The target is a DUF5615 domain-containing protein.

Target sequence: MKLLADENVHTGIIRGVRKAGYDIVFVPDIGFAGCDDKTILDYAKKHCLILLSGDKDFGCLIEFGTLWGRGKVILLRYRLINIDRVVKDIIKLLAQEKESFEDATSLIIVLSESGYRIHRQPARKR

Starting antibody Fv, numbered sequentially along each chain (prefixes H: and L:, with target residues unprefixed): VH: QITLKESGPTLVKPTQTLTLTCTFSGFSEDTFNASISWIRQPPGKALEWLASILFTGDKFYNPSLKSRLTVTKDTSKNQVVLTMTNMDPVDTATYYCARFARRKLDYWGQGTLVTVSS VL: DIQMTQSPSSLSTSVGDRVTITCRASQDIKKYLAWYQQKPGKAPKLLIYDASTLQSGVASRFSGSGSGTDFTFTISSLQPEDVATYFCQQVYGLSWTFGQGTKLEIK

Every structure and outcome described here is a computed prediction, and none has been measured.

The first step is H:D58K/L:Y92K. In CDR-H2, H:D58 lies against target Y43 and H47, forming a salt bridge to K46 and a hydrogen bond to H47, while L:Y92 in CDR-L3 rests on A33 and G34. The predicted interface is far worse than that of the starting design, which stays in place. The variant cannot be placed reliably on the target. A lysine facing K46 would swap attraction for repulsion, though either mutation could contribute.

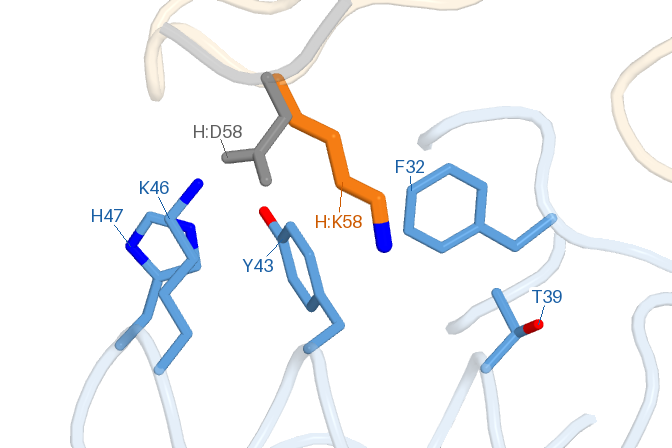
H:D58K overlaid on the earlier pose near Y43, K46 and H47, with the old side chain gray, the new one orange and target residues blue. In every panel, a dashed line is a polar contact in that particular model; a bond that most other predictions lack is treated as absent in the text.

Next comes H:N33D/H:F60N. H:N33 in CDR-H1 only grazes target V25, D29 and I30, and H:F60 in CDR-H2 sits against target F32. The pair is predicted to benefit binding and becomes the best design so far. The contacts do not explain why: H:N60 keeps just a light touch on F32, and H:D33 brings a negative charge close to that of D29.

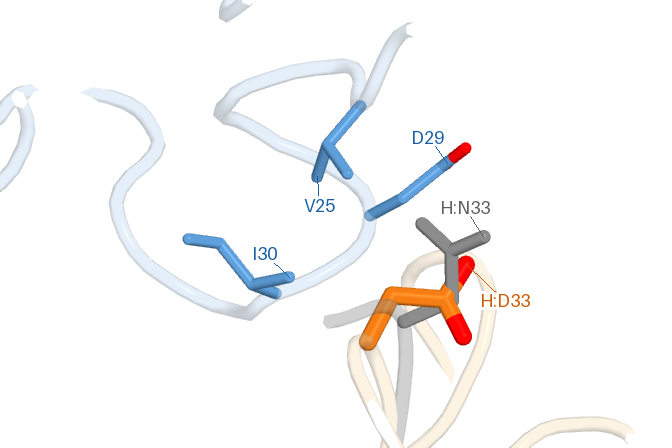
H:N33D beside target V25, D29 and I30.

On that background, H:F55Y adds a hydroxyl to a CDR-H2 ring that has no consistent contact with the target. The modelled interface is plausibly less stable, and the mutation is dropped. The tyrosine brushes V25 and Y43 without gaining a hydrogen bond, so in this setting its hydroxyl may lack a useful partner.

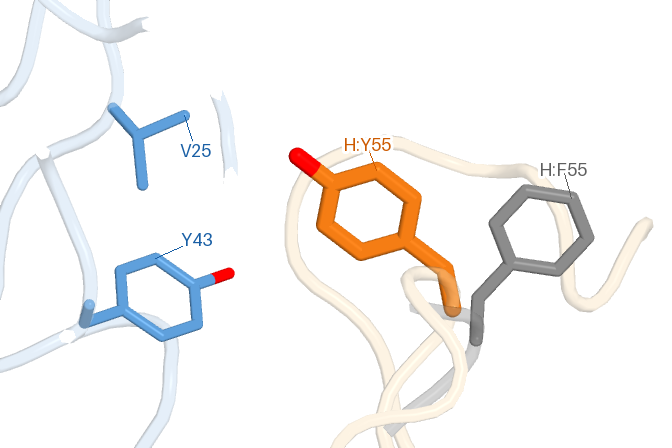
H:F55Y with target V25 and Y43.

H:T56Y/H:D58Y/L:Y32I alters both chains. H:T56 leans on H47, beside the contacts of H:D58 with Y43, K46 and H47, and L:Y32 in CDR-L1 covers P28 and A33. The computed effect on binding is strongly unfavorable, and the set is discarded. No dependable pose emerges. Two added rings might crowd the target helix, and the salt bridge to K46 is no longer possible, but neither cost can be separated from that of the light-chain mutation.

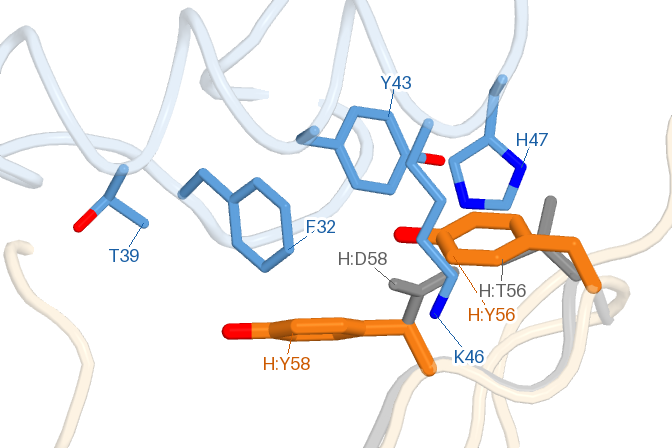
H:T56Y/H:D58Y overlaid on the earlier pose, near target T39, Y43, K46 and H47.

L:G93A puts a methyl group on a CDR-L3 glycine whose backbone hydrogen-bonds to the backbone of A33. The predicted interface is likely worse than that of the best design so far, so glycine stays. The alanine loses that bond and only skims G34, while L:L94 comes off C35. A new backbone bond from L:Y92 to G34 and packing of H:R103 on D29 do not make up the difference. My reading is that the loop needs glycine's small size or conformational freedom to meet A33.

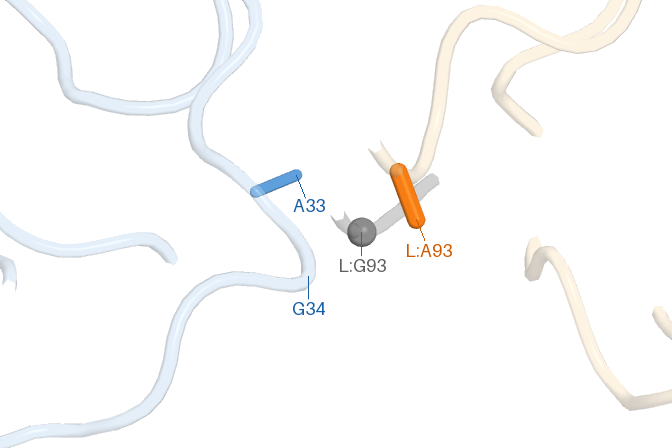
L:G93A next to target A33 and G34.

The next step is H:D33N/H:A34M/L:K30R. H:D33 sits near the like charge of D29, its neighbor H:A34 makes no lasting target contact, and L:K30 in CDR-L1 forms a salt bridge with E7. The combination is predicted to be highly detrimental to binding and is set aside. With no trustworthy pose, the cause stays open. Methionine might be too bulky for the CDR-H1 site, but it is not tested alone.

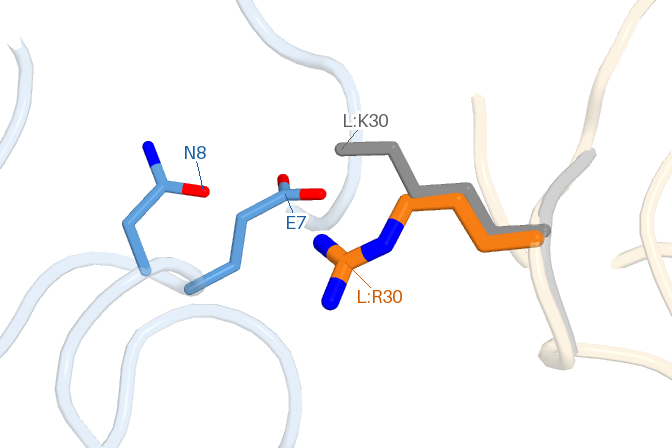
L:K30R overlaid on the earlier pose, beside target E7 and N8.

H:D58G/H:F100E/L:Y92K replaces the aspartate that engages K46 and H47, a CDR-H3 phenylalanine lying on I30 and G31, and the tyrosine over A33 and G34. The modelled interface is plausibly far less stable, and none of the three is kept. The binding geometry is too uncertain to read contacts from. Trading two packing rings for charges while deleting a salt bridge offers several possible reasons.

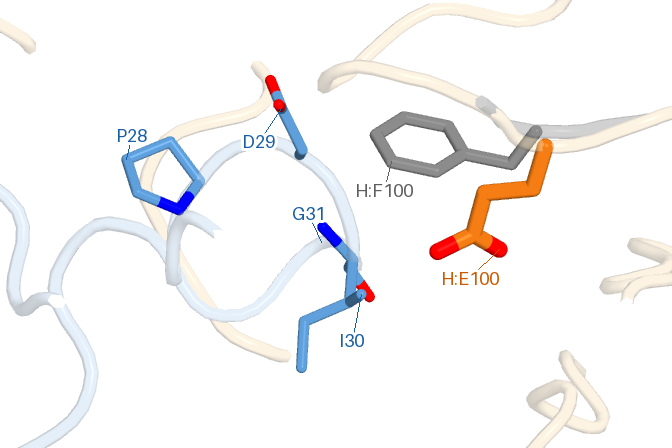
H:F100E overlaid on the earlier pose, with target P28, D29, I30 and G31.

H:D58G is then made alone, removing the side chain that meets Y43, K46 and H47. Its predicted effect on binding is strongly unfavorable, and the aspartate is retained. This one mutation is enough to leave the complex without a well-defined pose. The carboxylate probably anchors CDR-H2 to the target helix, which would also fit the results for the combinations carrying lysine or tyrosine here.

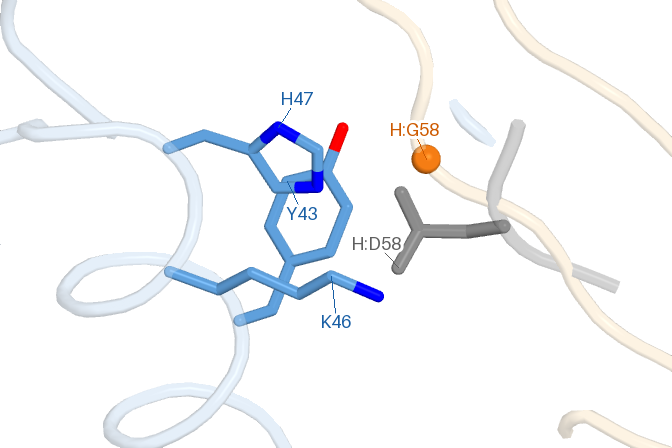
H:D58G with target Y43, K46 and H47.

In H:E29F/H:F55Y/H:R102E, neither H:E29 in CDR-H1 nor H:F55 starts with a regular target contact, while H:R102 in CDR-H3 makes a backbone-to-backbone hydrogen bond with target D29. The predicted interface is likely better than that of the best design so far, and all three mutations are carried forward. H:Y55 now hydrogen-bonds to K2, H:E102 keeps the backbone bond, and H:F29 remains off the target. Elsewhere, H:L54 gains packing on target F32, and H:D33 is no longer close to D29. Since H:F55Y alone was unfavorable, the tyrosine's value may depend on how its companions settle the loops, and no single mutation can take the credit.

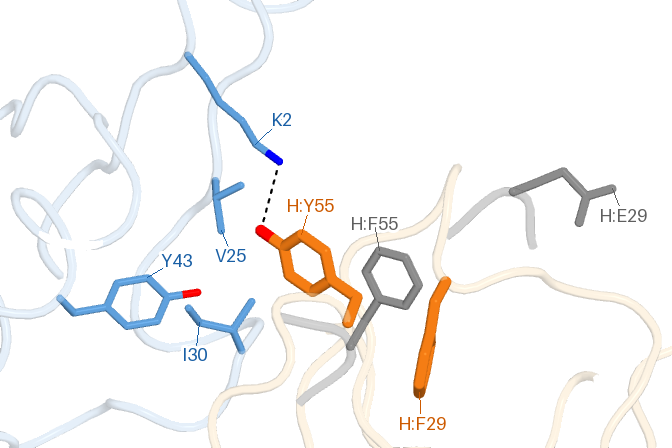
H:F55Y and H:E29F, shown with target K2, V25, I30 and Y43.

From this design comes H:D33L/H:Y55F/H:E102K. H:D33 lightly touches K2, V25 and I30, H:Y55 has its hydrogen bond to K2, and H:E102 holds the backbone of D29. The set is expected to be detrimental to binding and is not adopted. H:L33 packs against V25 and H:K102 preserves the backbone bond, but H:F55 merely grazes I30 and Y43, and H:L54 loses its packing on Y43. The lost contacts with K2 and Y43 may outweigh what the leucine adds.

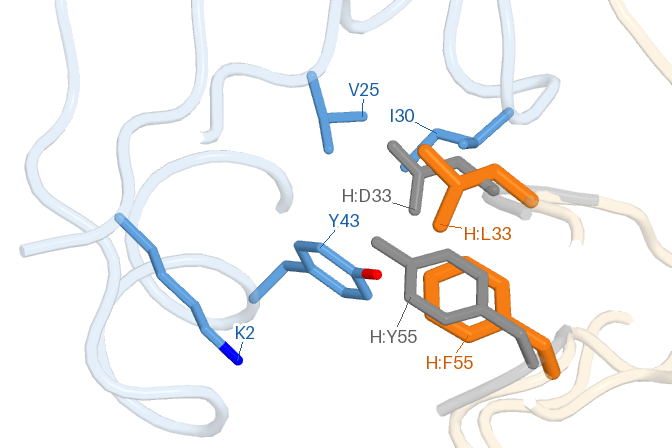
H:D33L/H:Y55F near target K2, V25, I30 and Y43.

H:L54Y/H:F100S/L:G93A involves three loops. H:L54 in CDR-H2 nestles among I30, F32 and Y43, H:F100 covers I30 and G31, and L:G93 bonds to the backbone of A33. The computed interface is plausibly much less stable, so the best design so far stands. No convincing pose is found. The alanine was already unfavorable alone, and a larger side chain at H:54 with a smaller one at H:100 could further spoil the fit around I30.

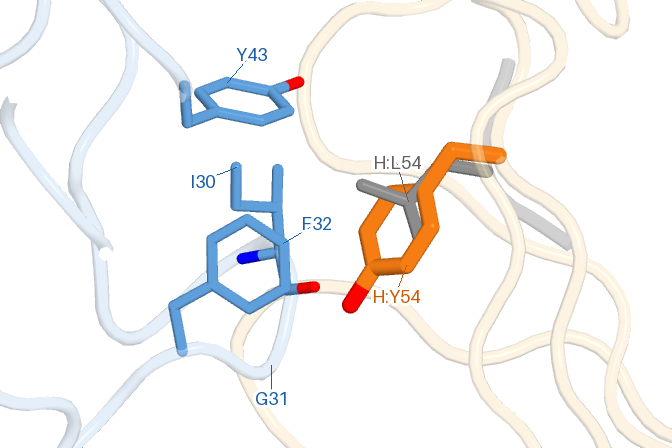
H:L54Y overlaid on the earlier pose, among target I30, G31, F32 and Y43.

L:Y92L exchanges the ring lying across A33 and G34 for a branched aliphatic side chain. The predicted effect on binding is unfavorable, and tyrosine stays. Leucine still reaches G34 but no longer packs against A33. Such small residues leave the target backbone exposed, and a broad, flat ring probably covers it better.

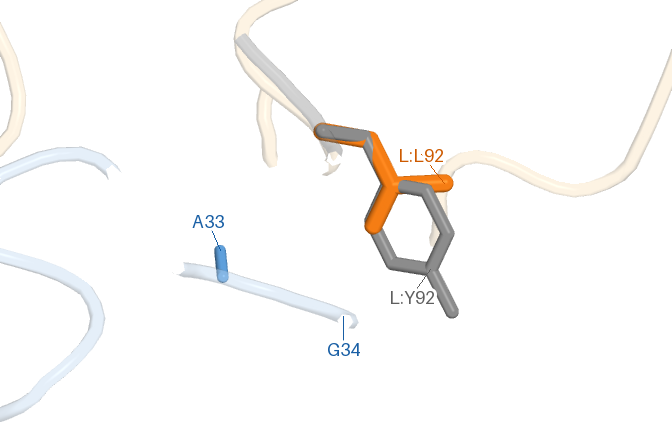
L:Y92L against target A33 and G34.

H:E102R/H:R103I changes adjacent CDR-H3 residues. H:E102 bonds to D29 through the backbone, while H:R103 lies along P28 and D29 and forms a salt bridge with the latter. The predicted interface is likely about equal to that of the best design so far, which is kept. The backbone bond survives, as it does with glutamate or lysine at H:102, and isoleucine maintains the packing without the salt bridge. Packing may matter more than charge at H:103, although the arginine restored next door could be compensating.

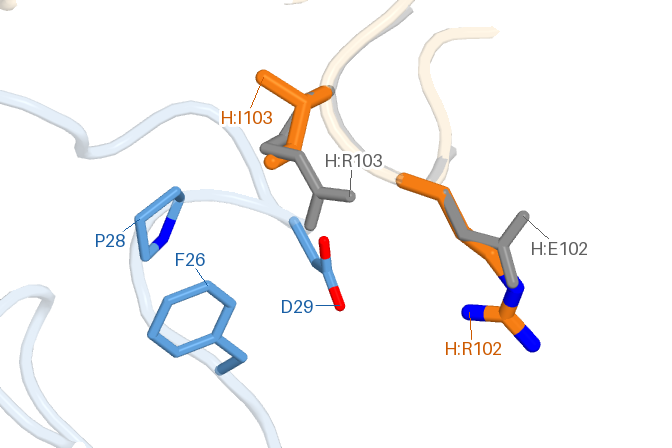
H:E102R/H:R103I with target F26, P28 and D29.

The following step is H:D33F/H:Y55I/L:K30R. Beforehand, H:D33 brushes K2, V25 and I30, H:Y55 hydrogen-bonds to K2, and L:K30 pairs with E7. These mutations are predicted to be detrimental to binding and are left behind. H:F33 settles on V25 and I30 and L:R30 keeps the salt bridge, but H:I55 has no persistent contact and H:L54 comes away from target F32. Again, extra hydrophobic contact at H:33 comes with losses in CDR-H2, which may count for more.

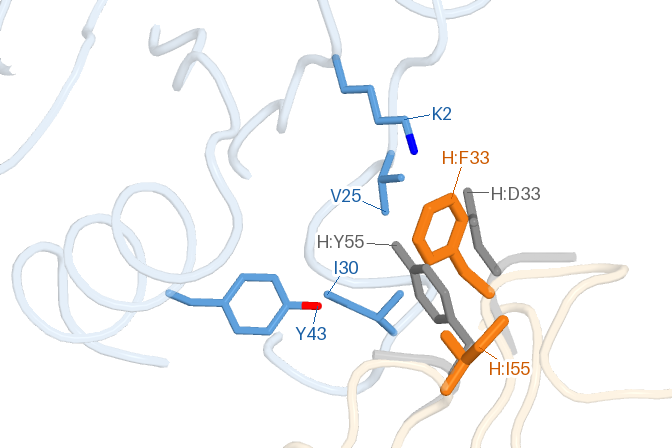
H:D33F/H:Y55I beside target K2, V25, I30 and Y43.

L:L94N replaces a CDR-L3 leucine that rests against target F32 and C35. The modelled interface is plausibly less stable, so leucine remains. Asparagine holds no steady contact with the target. The two side chains are of broadly similar size, which suggests that this patch needs a nonpolar partner and offers an amide little in return for shedding water.

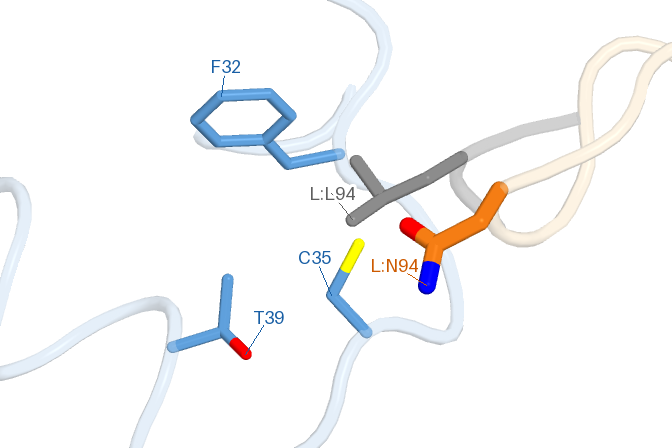
L:L94N near target F32, C35 and T39.

H:F32S changes a CDR-H1 phenylalanine that lay against K2, V25 and L49 in the starting design but has no consistent target contact in the best design so far. Its computed effect on binding is favorable, and it is carried forward. Serine does not engage the target either, so the contacts give no explanation. Removing an unused hydrophobic ring may help the loop indirectly.

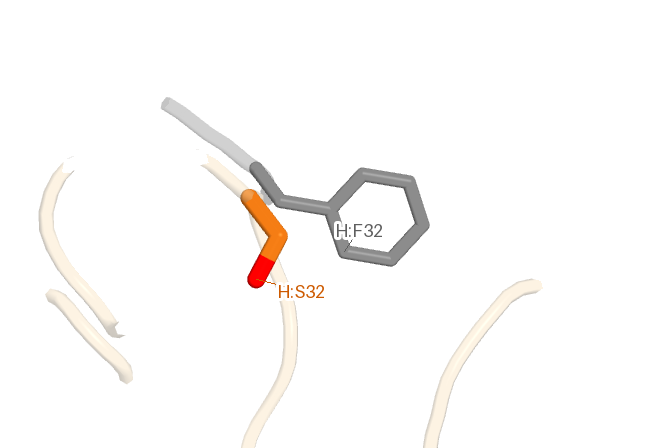
H:F32S, with no target residue near enough to be drawn.

With the serine in place, H:D33Y/H:Y55W enlarges two side chains at the rim. Both now only skim V25 and I30, and H:Y55 also grazes Y43, without its earlier bond to K2. The predicted interface is likely worse than that of the best design so far, and the pair is dropped. H:Y33 hydrogen-bonds to D23 and lies on V25, while H:W55 packs against I30. These added contacts do not account for the outcome, though fitting two large rings could strain the loops.

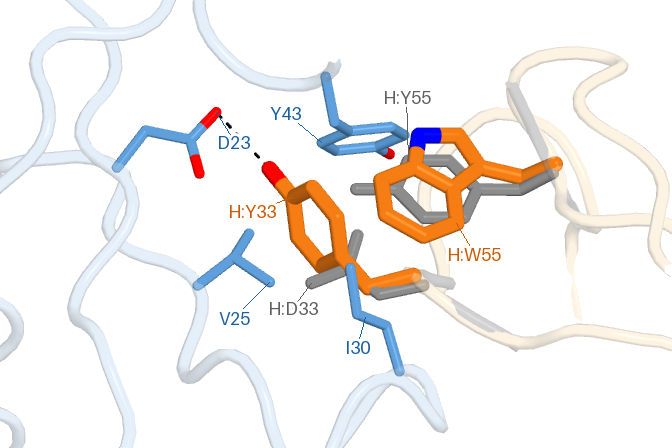
H:D33Y/H:Y55W with target D23, V25, I30 and Y43.

The best design overall is the one reached with H:F32S, which carries H:E29F/H:F32S/H:N33D/H:F55Y/H:F60N/H:R102E and an unchanged light chain. It is predicted to bind far better than the start, with a confidently modelled interface.

Its sequence: VH: QITLKESGPTLVKPTQTLTLTCTFSGFSFDTSDASISWIRQPPGKALEWLASILYTGDKNYNPSLKSRLTVTKDTSKNQVVLTMTNMDPVDTATYYCARFAERKLDYWGQGTLVTVSS VL: DIQMTQSPSSLSTSVGDRVTITCRASQDIKKYLAWYQQKPGKAPKLLIYDASTLQSGVASRFSGSGSGTDFTFTISSLQPEDVATYFCQQVYGLSWTFGQGTKLEIK

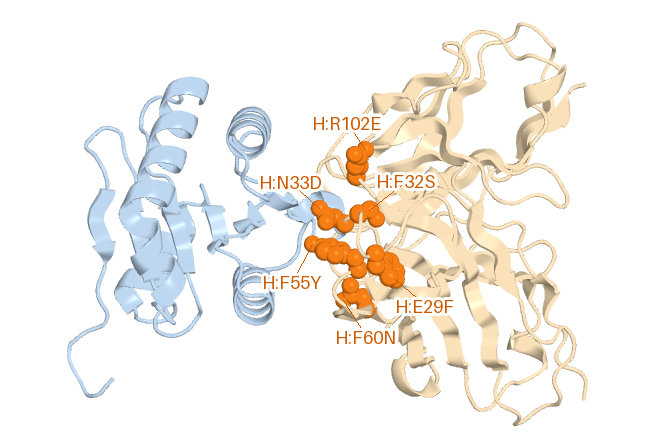
The whole final complex, with the target pale blue, the binder pale orange and side chains that differ from the start as orange spheres.

Against this target, the predictions favor a binder that holds both the stretch from P28 to C35 and the helix bearing Y43, K46 and H47. The clearest preference is for aspartate at H:58, pairing with K46 and hydrogen-bonding to H47. Single mutations also support three choices in CDR-L3: a flat aromatic ring at L:92 over A33 and G34, glycine at L:93 for the backbone bond to A33, and a hydrophobic side chain at L:94 against F32 and C35.

The remaining packing comes from H:L54 and H:F100 around I30, H:T56 on H47, L:Y32 on P28 and A33, and L:W96 on G31, with a positive charge at L:30 facing E7. These look worth keeping, though they were changed only in combinations or, for L:W96, not at all. H:102 bonds to D29 through its backbone with either sign of charge, and H:103 appears to need a side chain that covers P28, with its salt bridge possibly dispensable.

The predicted gains come from positions whose side chains end up with little or no target contact, including a small polar residue at H:32. The predictions argue against removing the H:58 carboxylate, adding a side chain at L:93, making L:94 polar, or combining bulkier residues at H:33 with replacement of H:Y55, even when that creates new contacts.